Scientist: A phenylalanine sits in a loop at this site, between a valine and a leucine. The target is the MD-2-related lipid-recognition domain-containing protein from Glossina, the tsetse fly, or possibly one domain of it.

The target sequence: MHSLIGAAIIAIAVQAEQILSALYYFIPEYPEVYRKCSDKPGIEVSDFVDKSHLDSYFDDKGVHLNGSILVTWDITQTDHVMMTAELKKFDRGTWQRTVFLTQIPDFCQSMMDITSFVYQGWSRHIVPEDLQCVGKGIRYRYEPFYVSVEISALVNMEGRYKFEIIFKAYDENGRLRPNVCVEMPGDIISL

The starting 64-residue minibinder: RRLDVHYNDDHHVVMIVVDDDDDDDEDILNLIQEVIDDDGDDDEYNVVLFRINGFLFIFIYKAR

Predicted starting complex, target first:
């Protein structure tokens, strides 16, 4: 009896929150997928990946990707690669951190792990014969796919944002390779 | 269905990642409620959901 009343109150409150949530959509500023971070050091995108065989465009379904990328980053497949992805908001003249951050401590492991978001959002779209740890000279061919970002929140999410992605690689001796920082700026608008 | 649950310790944020294919809204609500209940206090929480390619990233953190 006591537990059922408590559960009912919680269920009603959560349902009310969903009803009151607003929907938002991320609109990329540029048709290209990624560019070098404007506010952080890092190697040029052409020294990370060659996108010359990658077609990308966006429409009402999202950012569409087709073709291939070639890894030009001067690392070996035995390097330990980690990734951080963060959504930053442009506020008061600078890019401000938000709480929306995720870290991938072992990028190669996550590329292969069917339960990871790296696999489900990226690796699963790679032609199976090409799937392997990143390293200089590795080419990834894609089956065509698209990416969209919808947001449901009780807080106002409207504004200018960027997705910021940092890759770090350490060689077998623990020495840090040149860092990669790429970004996808855009706007979050209410639907 | 539920693919991954990550606890992000920075700013006391919980992130849950689930496969949004045909998942019941009730299952998603239950996941959110489990996180809120585990805290055991009266604080208000923000819930922000990012839907990316059929995956739902659920961020749960305390409101200031």
């Amino acid at each position: 009896m006591h537990s059922l009343i408590g559960a009912a109150i919680i269920a009603i409150a959560v349902q009310a929150e969903q009803i009151l949530s607003a929907l938002y959509y991320f609109i990329p500023e540029y048709p290209e997928v990624y560019r070098k971070c404007s506010d952080k050091p890092g190697i040029e995108v052409s020294d990370f990946v060659d996108k010359s065989h990658l077609d990308s465009y966006f429409d009402d379904k999202g950012v569409h990707l087709n073709g291939s990328i070639l890894v030009t980053w001067d690392i070996t497949q035995t390097d330990h690669v980690m990734m951080t992805a963060e959504l930053k908001k442009f506020d008061r003249g600078t890019w401000q951190r938000t709480v929306f951050l995720t870290q991938i401590p072992d990028f190669c492991q996550s590329m292969m792990d069917i339960t990871s978001f790296v696999y489900q959002g990226w690796s699963r779209h790679i032609v199976p014969e090409d799937l392997q740890c990143v390293g200089k000279g590795i080419r990834y061919r894609y089956e065509p796919f698209y990416v969209s970002v919808e947001i449901s929140a009780l807080v106002n999410m409207e504004g200018r944002y960027k997705f910021e992605i940092i890759f770090k690689a350490y060689d077998e001796n623990g020495r840090l390779r040149p860092n990669v920082c790429v970004e996808m700026p855009g706007d979050i608008i209410s639907l | 269905r539920r693919l991954d649950v990550h606890y992000n310790d920075d700013h006391h944020v919980v992130m849950i990642v689930v496969d949004d294919d045909d998942d019941d809204d009730e299952d998603i609500l239950n996941l959110i409620q489990e996180v809120i209940d585990d805290d055991g206090d009266d604080d208000e929480y923000n819930v922000v959901l990012f839907r990316i390619n059929g995956f739902l990233f659920i961020f749960i953190y305390k409101a200031r």

Colleague: That is the target's F100. Every structure and outcome here is computed from models of the interface, not measured.

Scientist: Do L to E at position 29 and F to M at 55 undermine what the starting binder does well?

Colleague: No, they are predicted to build on it, making this the current lead. Helix position 29 lets go of target V14, while flexible M55 adds target F117 and G121 to its Q120 contact. Neither mutation can be credited alone.

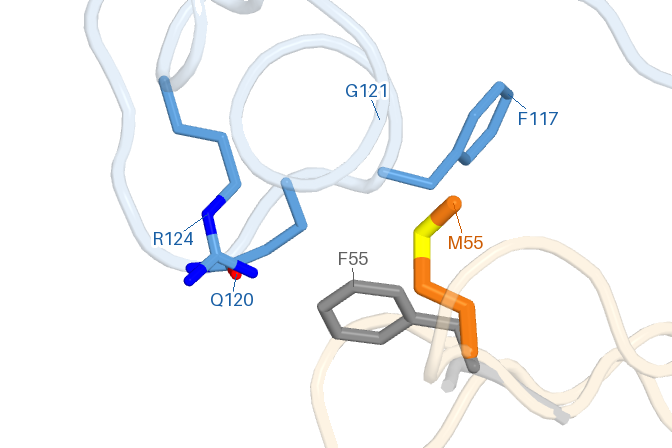
F to M at 55 beside F117, Q120 and G121, with the old side chain gray, the new orange and target residues blue. These views use one predicted model apiece and draw its polar contacts as dashes; the description keeps to bonds found in a majority of the models.

Scientist: What's the effect of L to V at 3, V to E at 17 and L to I at 49?

Colleague: Positive, in the prediction, so all are carried forward. Binder E17 trades packing on target F117 for a hydrogen bond to its backbone. Binder I49 keeps the backbone pairing with target S152, and position 3 still makes no stable contact.

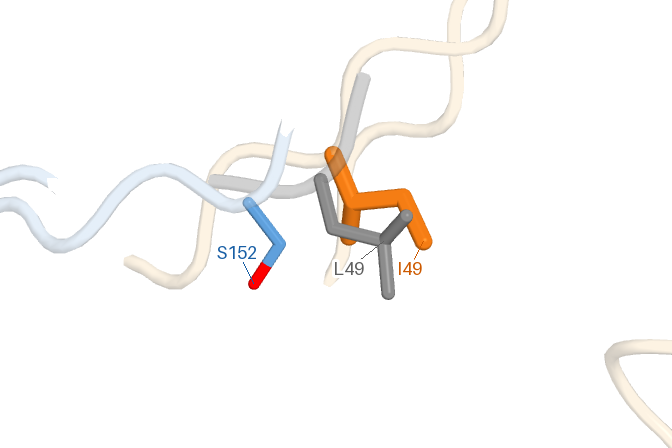
L to I at 49, with target S152.

Scientist: True or false: V to I at 48 with F to L at 59 costs binding.

Colleague: True, predicted binding is lost, and the current lead stands. Binder strand position 48 swaps target F100 for V155, and 59 swaps L101 for V99. The hydrogen bond from binder E17 also goes. The original shapes may fit better around target F100.

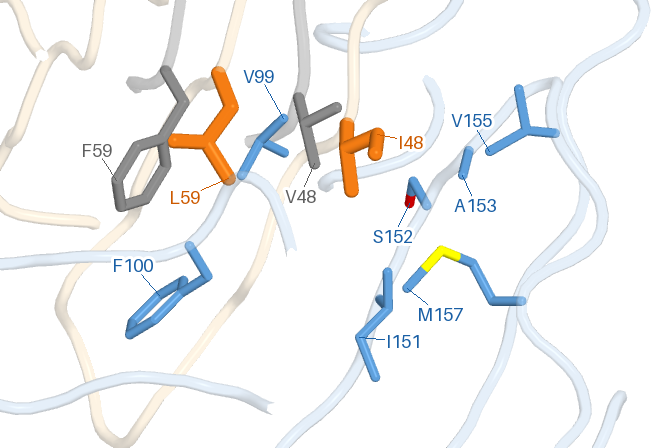
V to I at 48 and F to L at 59, near target V99, F100 and V155.

Scientist: Say whether V to K at 47, F to L at 50 and R to K at 51 raise binding.

Colleague: They don't; predicted binding falls sharply, with no reliable placement for the mutant. In the current lead's third strand, V47 only grazes the target, F50 nestles against target L87, F100 and I151, and R51 forms a salt bridge with target E150. Leucine may underfill that hydrophobic patch.

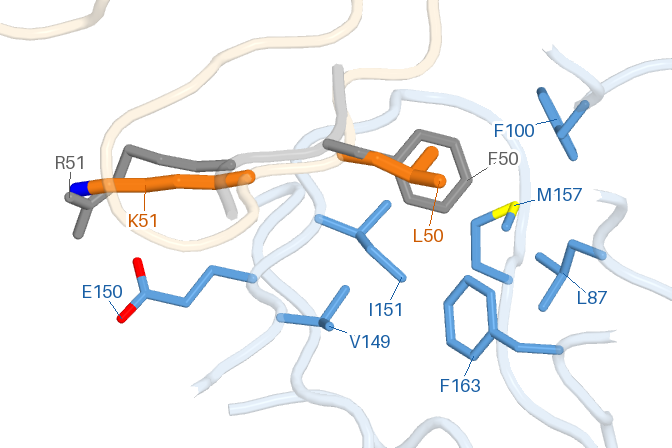
F to L at 50 and R to K at 51, overlaid on the earlier pose near target L87, F100, E150 and I151.

Scientist: Any binding penalty from H to L at 11 and D to L at 19?

Colleague: None; the predicted bonus makes this the current lead. Binder loop position 11 stays on target V99, now hydrophobic against hydrophobic. Binder L19 reaches target T115 and Q120, where aspartate had no lasting partner. The pose shifts and sheds two hydrogen bonds, so packing perhaps compensates.

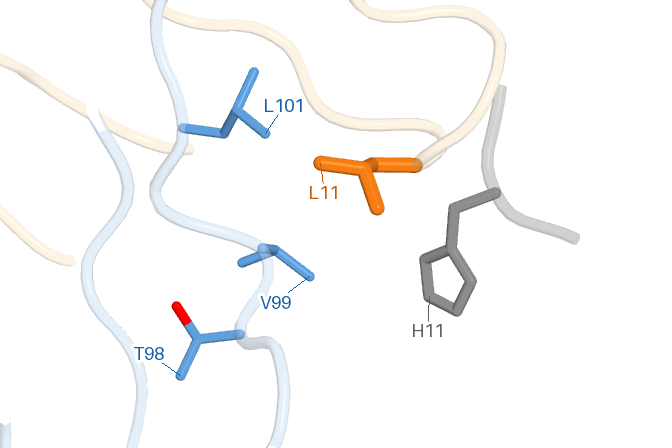
H to L at 11, near target T98, V99 and L101.

Scientist: Do I to M at 32 and F to Q at 50 undermine the current lead?

Colleague: Yes, severely in the prediction, which finds no dependable pose. Binder I32 has no regular target contact to lose, so suspicion falls on putting a polar amide where F50 meets target L87, F100 and I151.

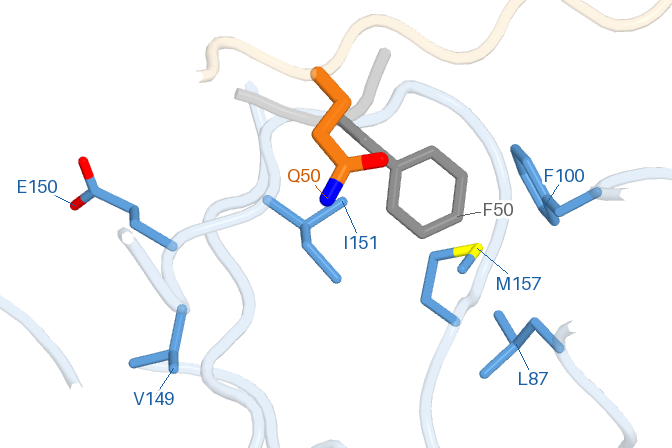
F to Q at 50, with target L87, F100 and I151.

Scientist: A verdict on V to K at 13 with D to M at 38?

Colleague: Negative, as modelled. Binder K13 still touches target V99 and adds hydrogen bonds to the V99 and L101 backbone, but the pose moves and binder L11 leaves V99. Helix position 38 stays unengaged. Lysine may disrupt the nonpolar cover over this loop.

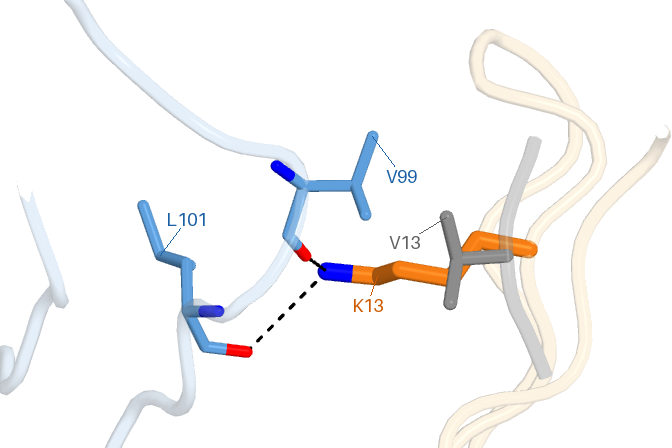
V to K at 13, beside target V99 and L101.

Scientist: True or false: R to K at 2 with N to G at 53 costs binding.

Colleague: False; it gains predicted binding and becomes the current lead. Binder K2 stays against target T115. Loop position 53 gives up hydrogen bonds to target Y146 and S148, and packing on V147, for a backbone bond with G121. Glycine's flexibility may allow that.

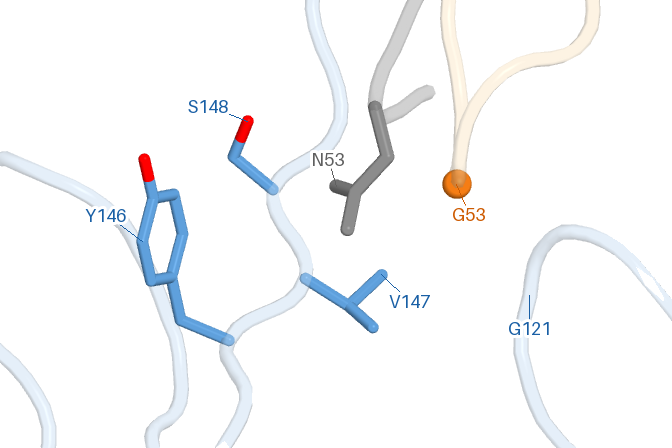
N to G at 53, with target G121, Y146, V147 and S148.

Scientist: Do G to A at 54 and Y to L at 61 raise binding?

Colleague: They don't; they lower predicted binding greatly. Binder L61 still meets target V99 and F100, though without a ring, and A54 just brushes target Q120. The binder loses its bond to target G121 and its salt bridge to E150. A strained loop or poorer packing could be responsible.

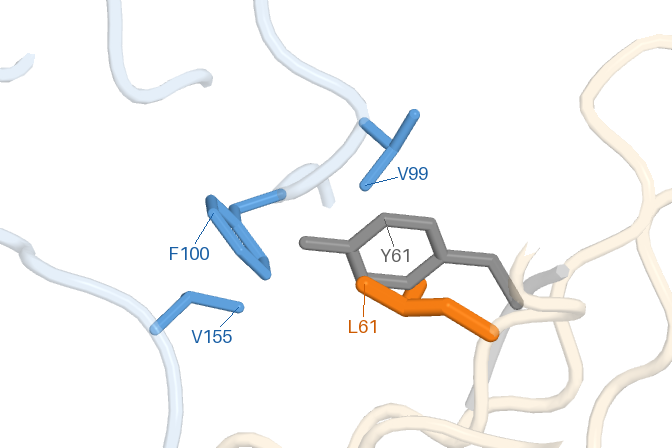
Y to L at 61, near target V99, F100 and V155.

Scientist: Any penalty from V to H at 47, V to E at 48 and M to L at 55?

Colleague: Yes, a large predicted one. Binder position 48 leaves target F100, A153 and M157 for V99, position 47 loses its faint contacts, and 55 drops target S116. The pose shifts, pulling binder L11 and V13 off V99. A carboxylate probably suits valine's hydrophobic niche poorly.

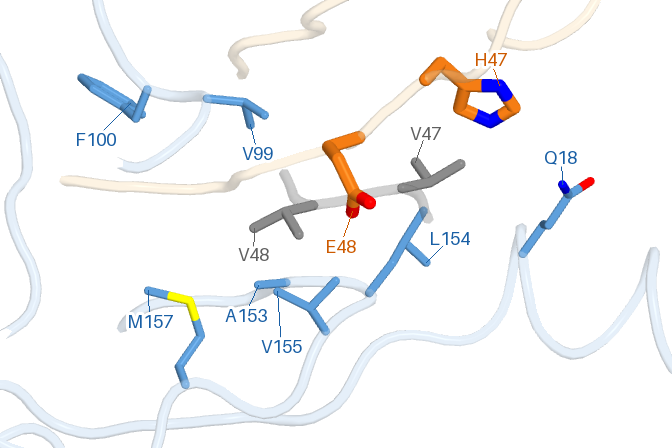
V to H at 47 and V to E at 48, near target V99, F100, A153 and M157.

Scientist: Do M to L at 15, D to F at 23 and D to I at 39 undermine the current lead?

Colleague: No, they are predicted to build on it, and this mutant takes over. Binder L15 still rests on target T102, while 23 and 39 hold no contact, so these positions don't explain the gain. Elsewhere, binder D25 and E29 meet the target helix at L20 and A16, binder E17 switches its hydrogen bond to T102, and the bond to target G121 goes.

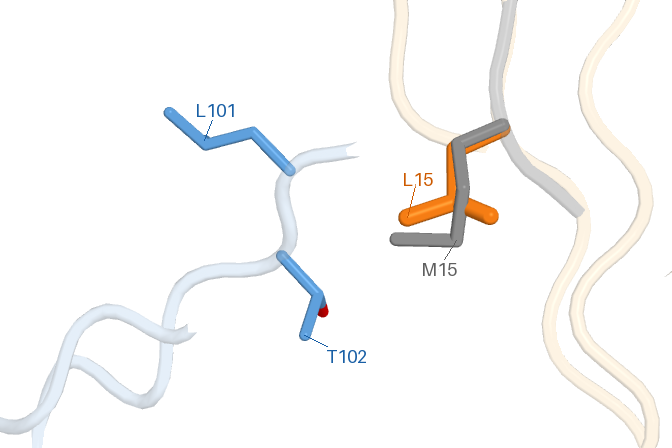
M to L at 15, beside target L101 and T102.

Scientist: What about F to I at 50, I to L at 52 and F to V at 57?

Colleague: Negative, by prediction. Binder position 50 keeps only target I151, losing L87 and F100, and 57 keeps F117 but loses T102. Binder L52 adds target V147, which apparently cannot make up for two missing rings.

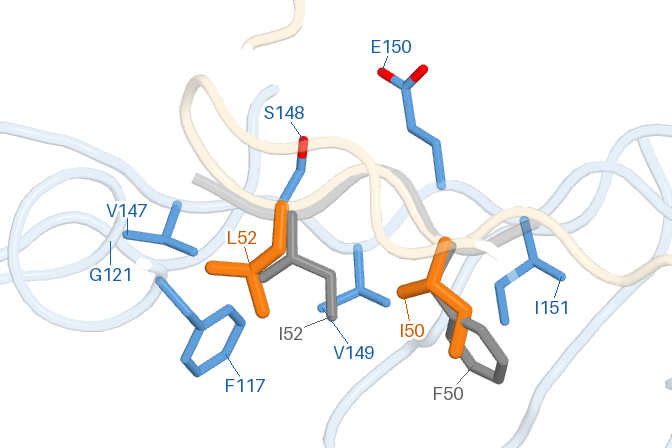
F to I at 50 and I to L at 52, near target F117, V147, V149 and I151.

Scientist: True or false: D to G at 42 with M to F at 55 costs binding.

Colleague: False; predicted binding is retained, and the current lead stays. Binder loop position 42 remains unengaged, and F55 holds target S116 and F117 while dropping Q120. Either hydrophobic side chain seems acceptable there.

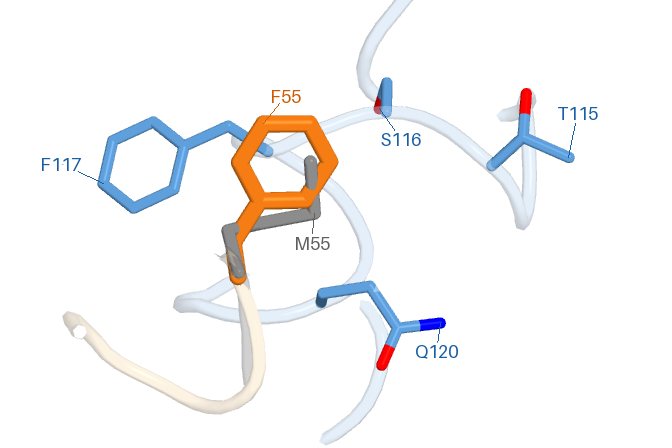
M to F at 55, with target S116, F117 and Q120.

Scientist: Say whether N to L at 8, R to M at 51 and F to Y at 59 raise binding.

Colleague: They don't; predicted binding drops steeply. Binder position 8 still skims target L101, and M51 keeps its backbone bond to target E150 but loses the salt bridge. Binder Y59 adds hydrogen bonds to target L101 and T102, while binder E17 loses its own to T102. The hydroxyl may displace an existing partner, though no cause is isolated.

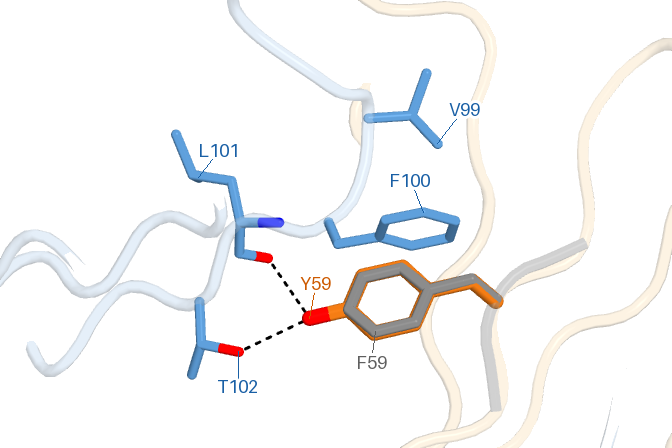
F to Y at 59, among target V99, F100, L101 and T102.

Scientist: Any penalty from E to K at 29 and F to L at 57?

Colleague: None predicted, and no bonus either, so neither is kept. Binder K29 retains target A16 and L20 and adds target E17, suggesting either charge fits. Binder L57 loses target T102 but keeps F117, so that ring seems dispensable.

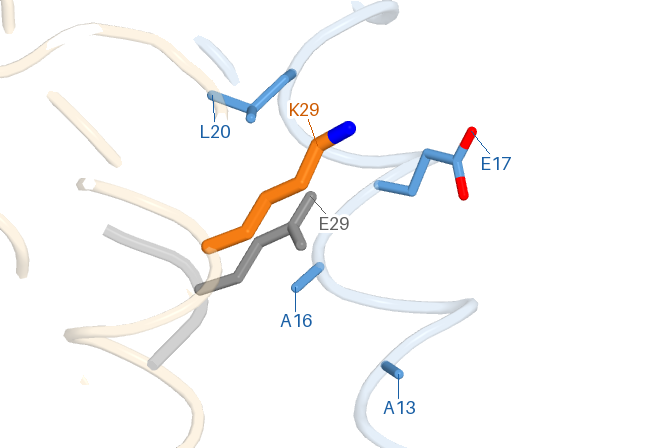
E to K at 29, near target A16, E17 and L20.

Scientist: Do D to A at 25, Y to M at 45 and R to H at 51 undermine the current lead?

Colleague: No, the mutant keeps pace in the prediction, without replacing it. Binder A25 still touches target L20, and position 45 loses only a glancing contact with target Q15. Binder H51 keeps the backbone bond and packs against target E150, so the salt bridge appears optional.

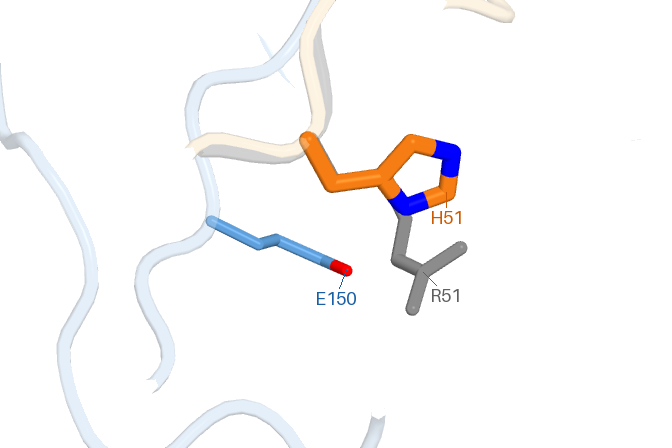
R to H at 51, beside target E150.

Scientist: And a verdict on Q to W at 33, Y to A at 45 and I to W at 52?

Colleague: Negative, as computed. Binder W33 stays on target I12, and A45 loses the light touch on Q15. Binder W52 adds target G121 and V147 to F117 and V149, but binder F57 leaves target T102. Tryptophan's bulk may crowd its neighbors.

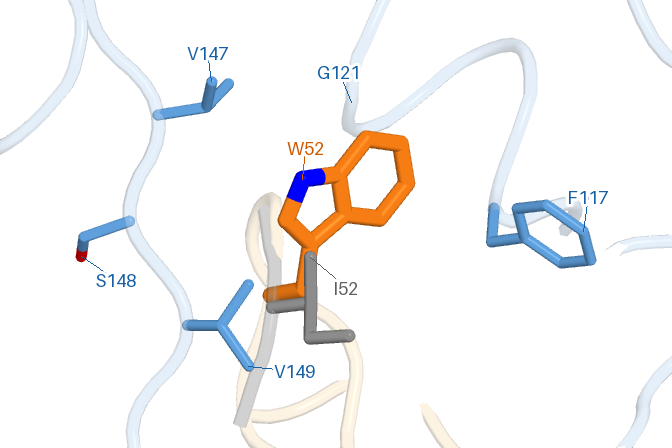
I to W at 52, among target F117, G121, V147 and V149.

Scientist: Which design comes out best?

Colleague: The mutant that introduces L15, F23 and I39, with a confident modelled interface and far better predicted binding than the start.

Its sequence: RKVDVHYNDDLHVVLIEVLDDDFDDEDIENLIQEVIDDIGDDDEYNVVIFRIGGMLFIFIYKAR

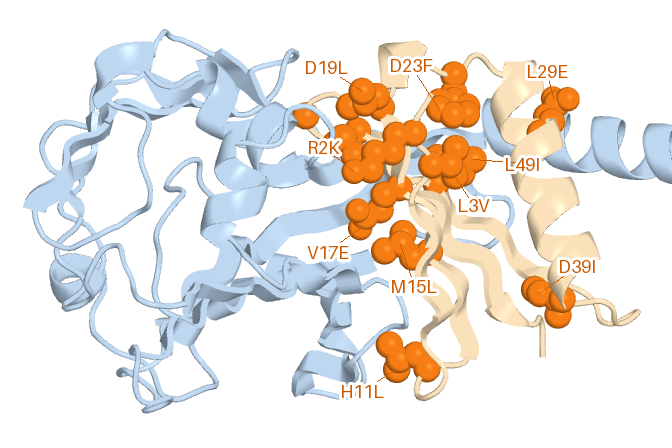
The final complex, with the target pale blue, the binder pale orange and side chains that differ from the start as orange spheres.

Scientist: So what does this target want?

Colleague: The predictions favor a strand whose positions 49 and 51 pair through the backbone with target S152 and E150. Around target F100, they favor valine at binder position 48 and aromatic rings at 50, 59 and 61. Position 50 has the most consistent evidence, since every mutant replacing it fares worse.

They also favor binder L11 and V13 over target V99, L15 on T102, L19 against T115 and Q120, and moderate-sized hydrophobic residues at 52, 55 and 57 around F117. Glycines seem to suit the binder loop at 53 and 54. They argue against charge at 13 or 48, smaller or polar residues at 50, a hydroxyl at 59 and tryptophan at 52. Each of those comes with other mutations, so the individual preferences remain inferences.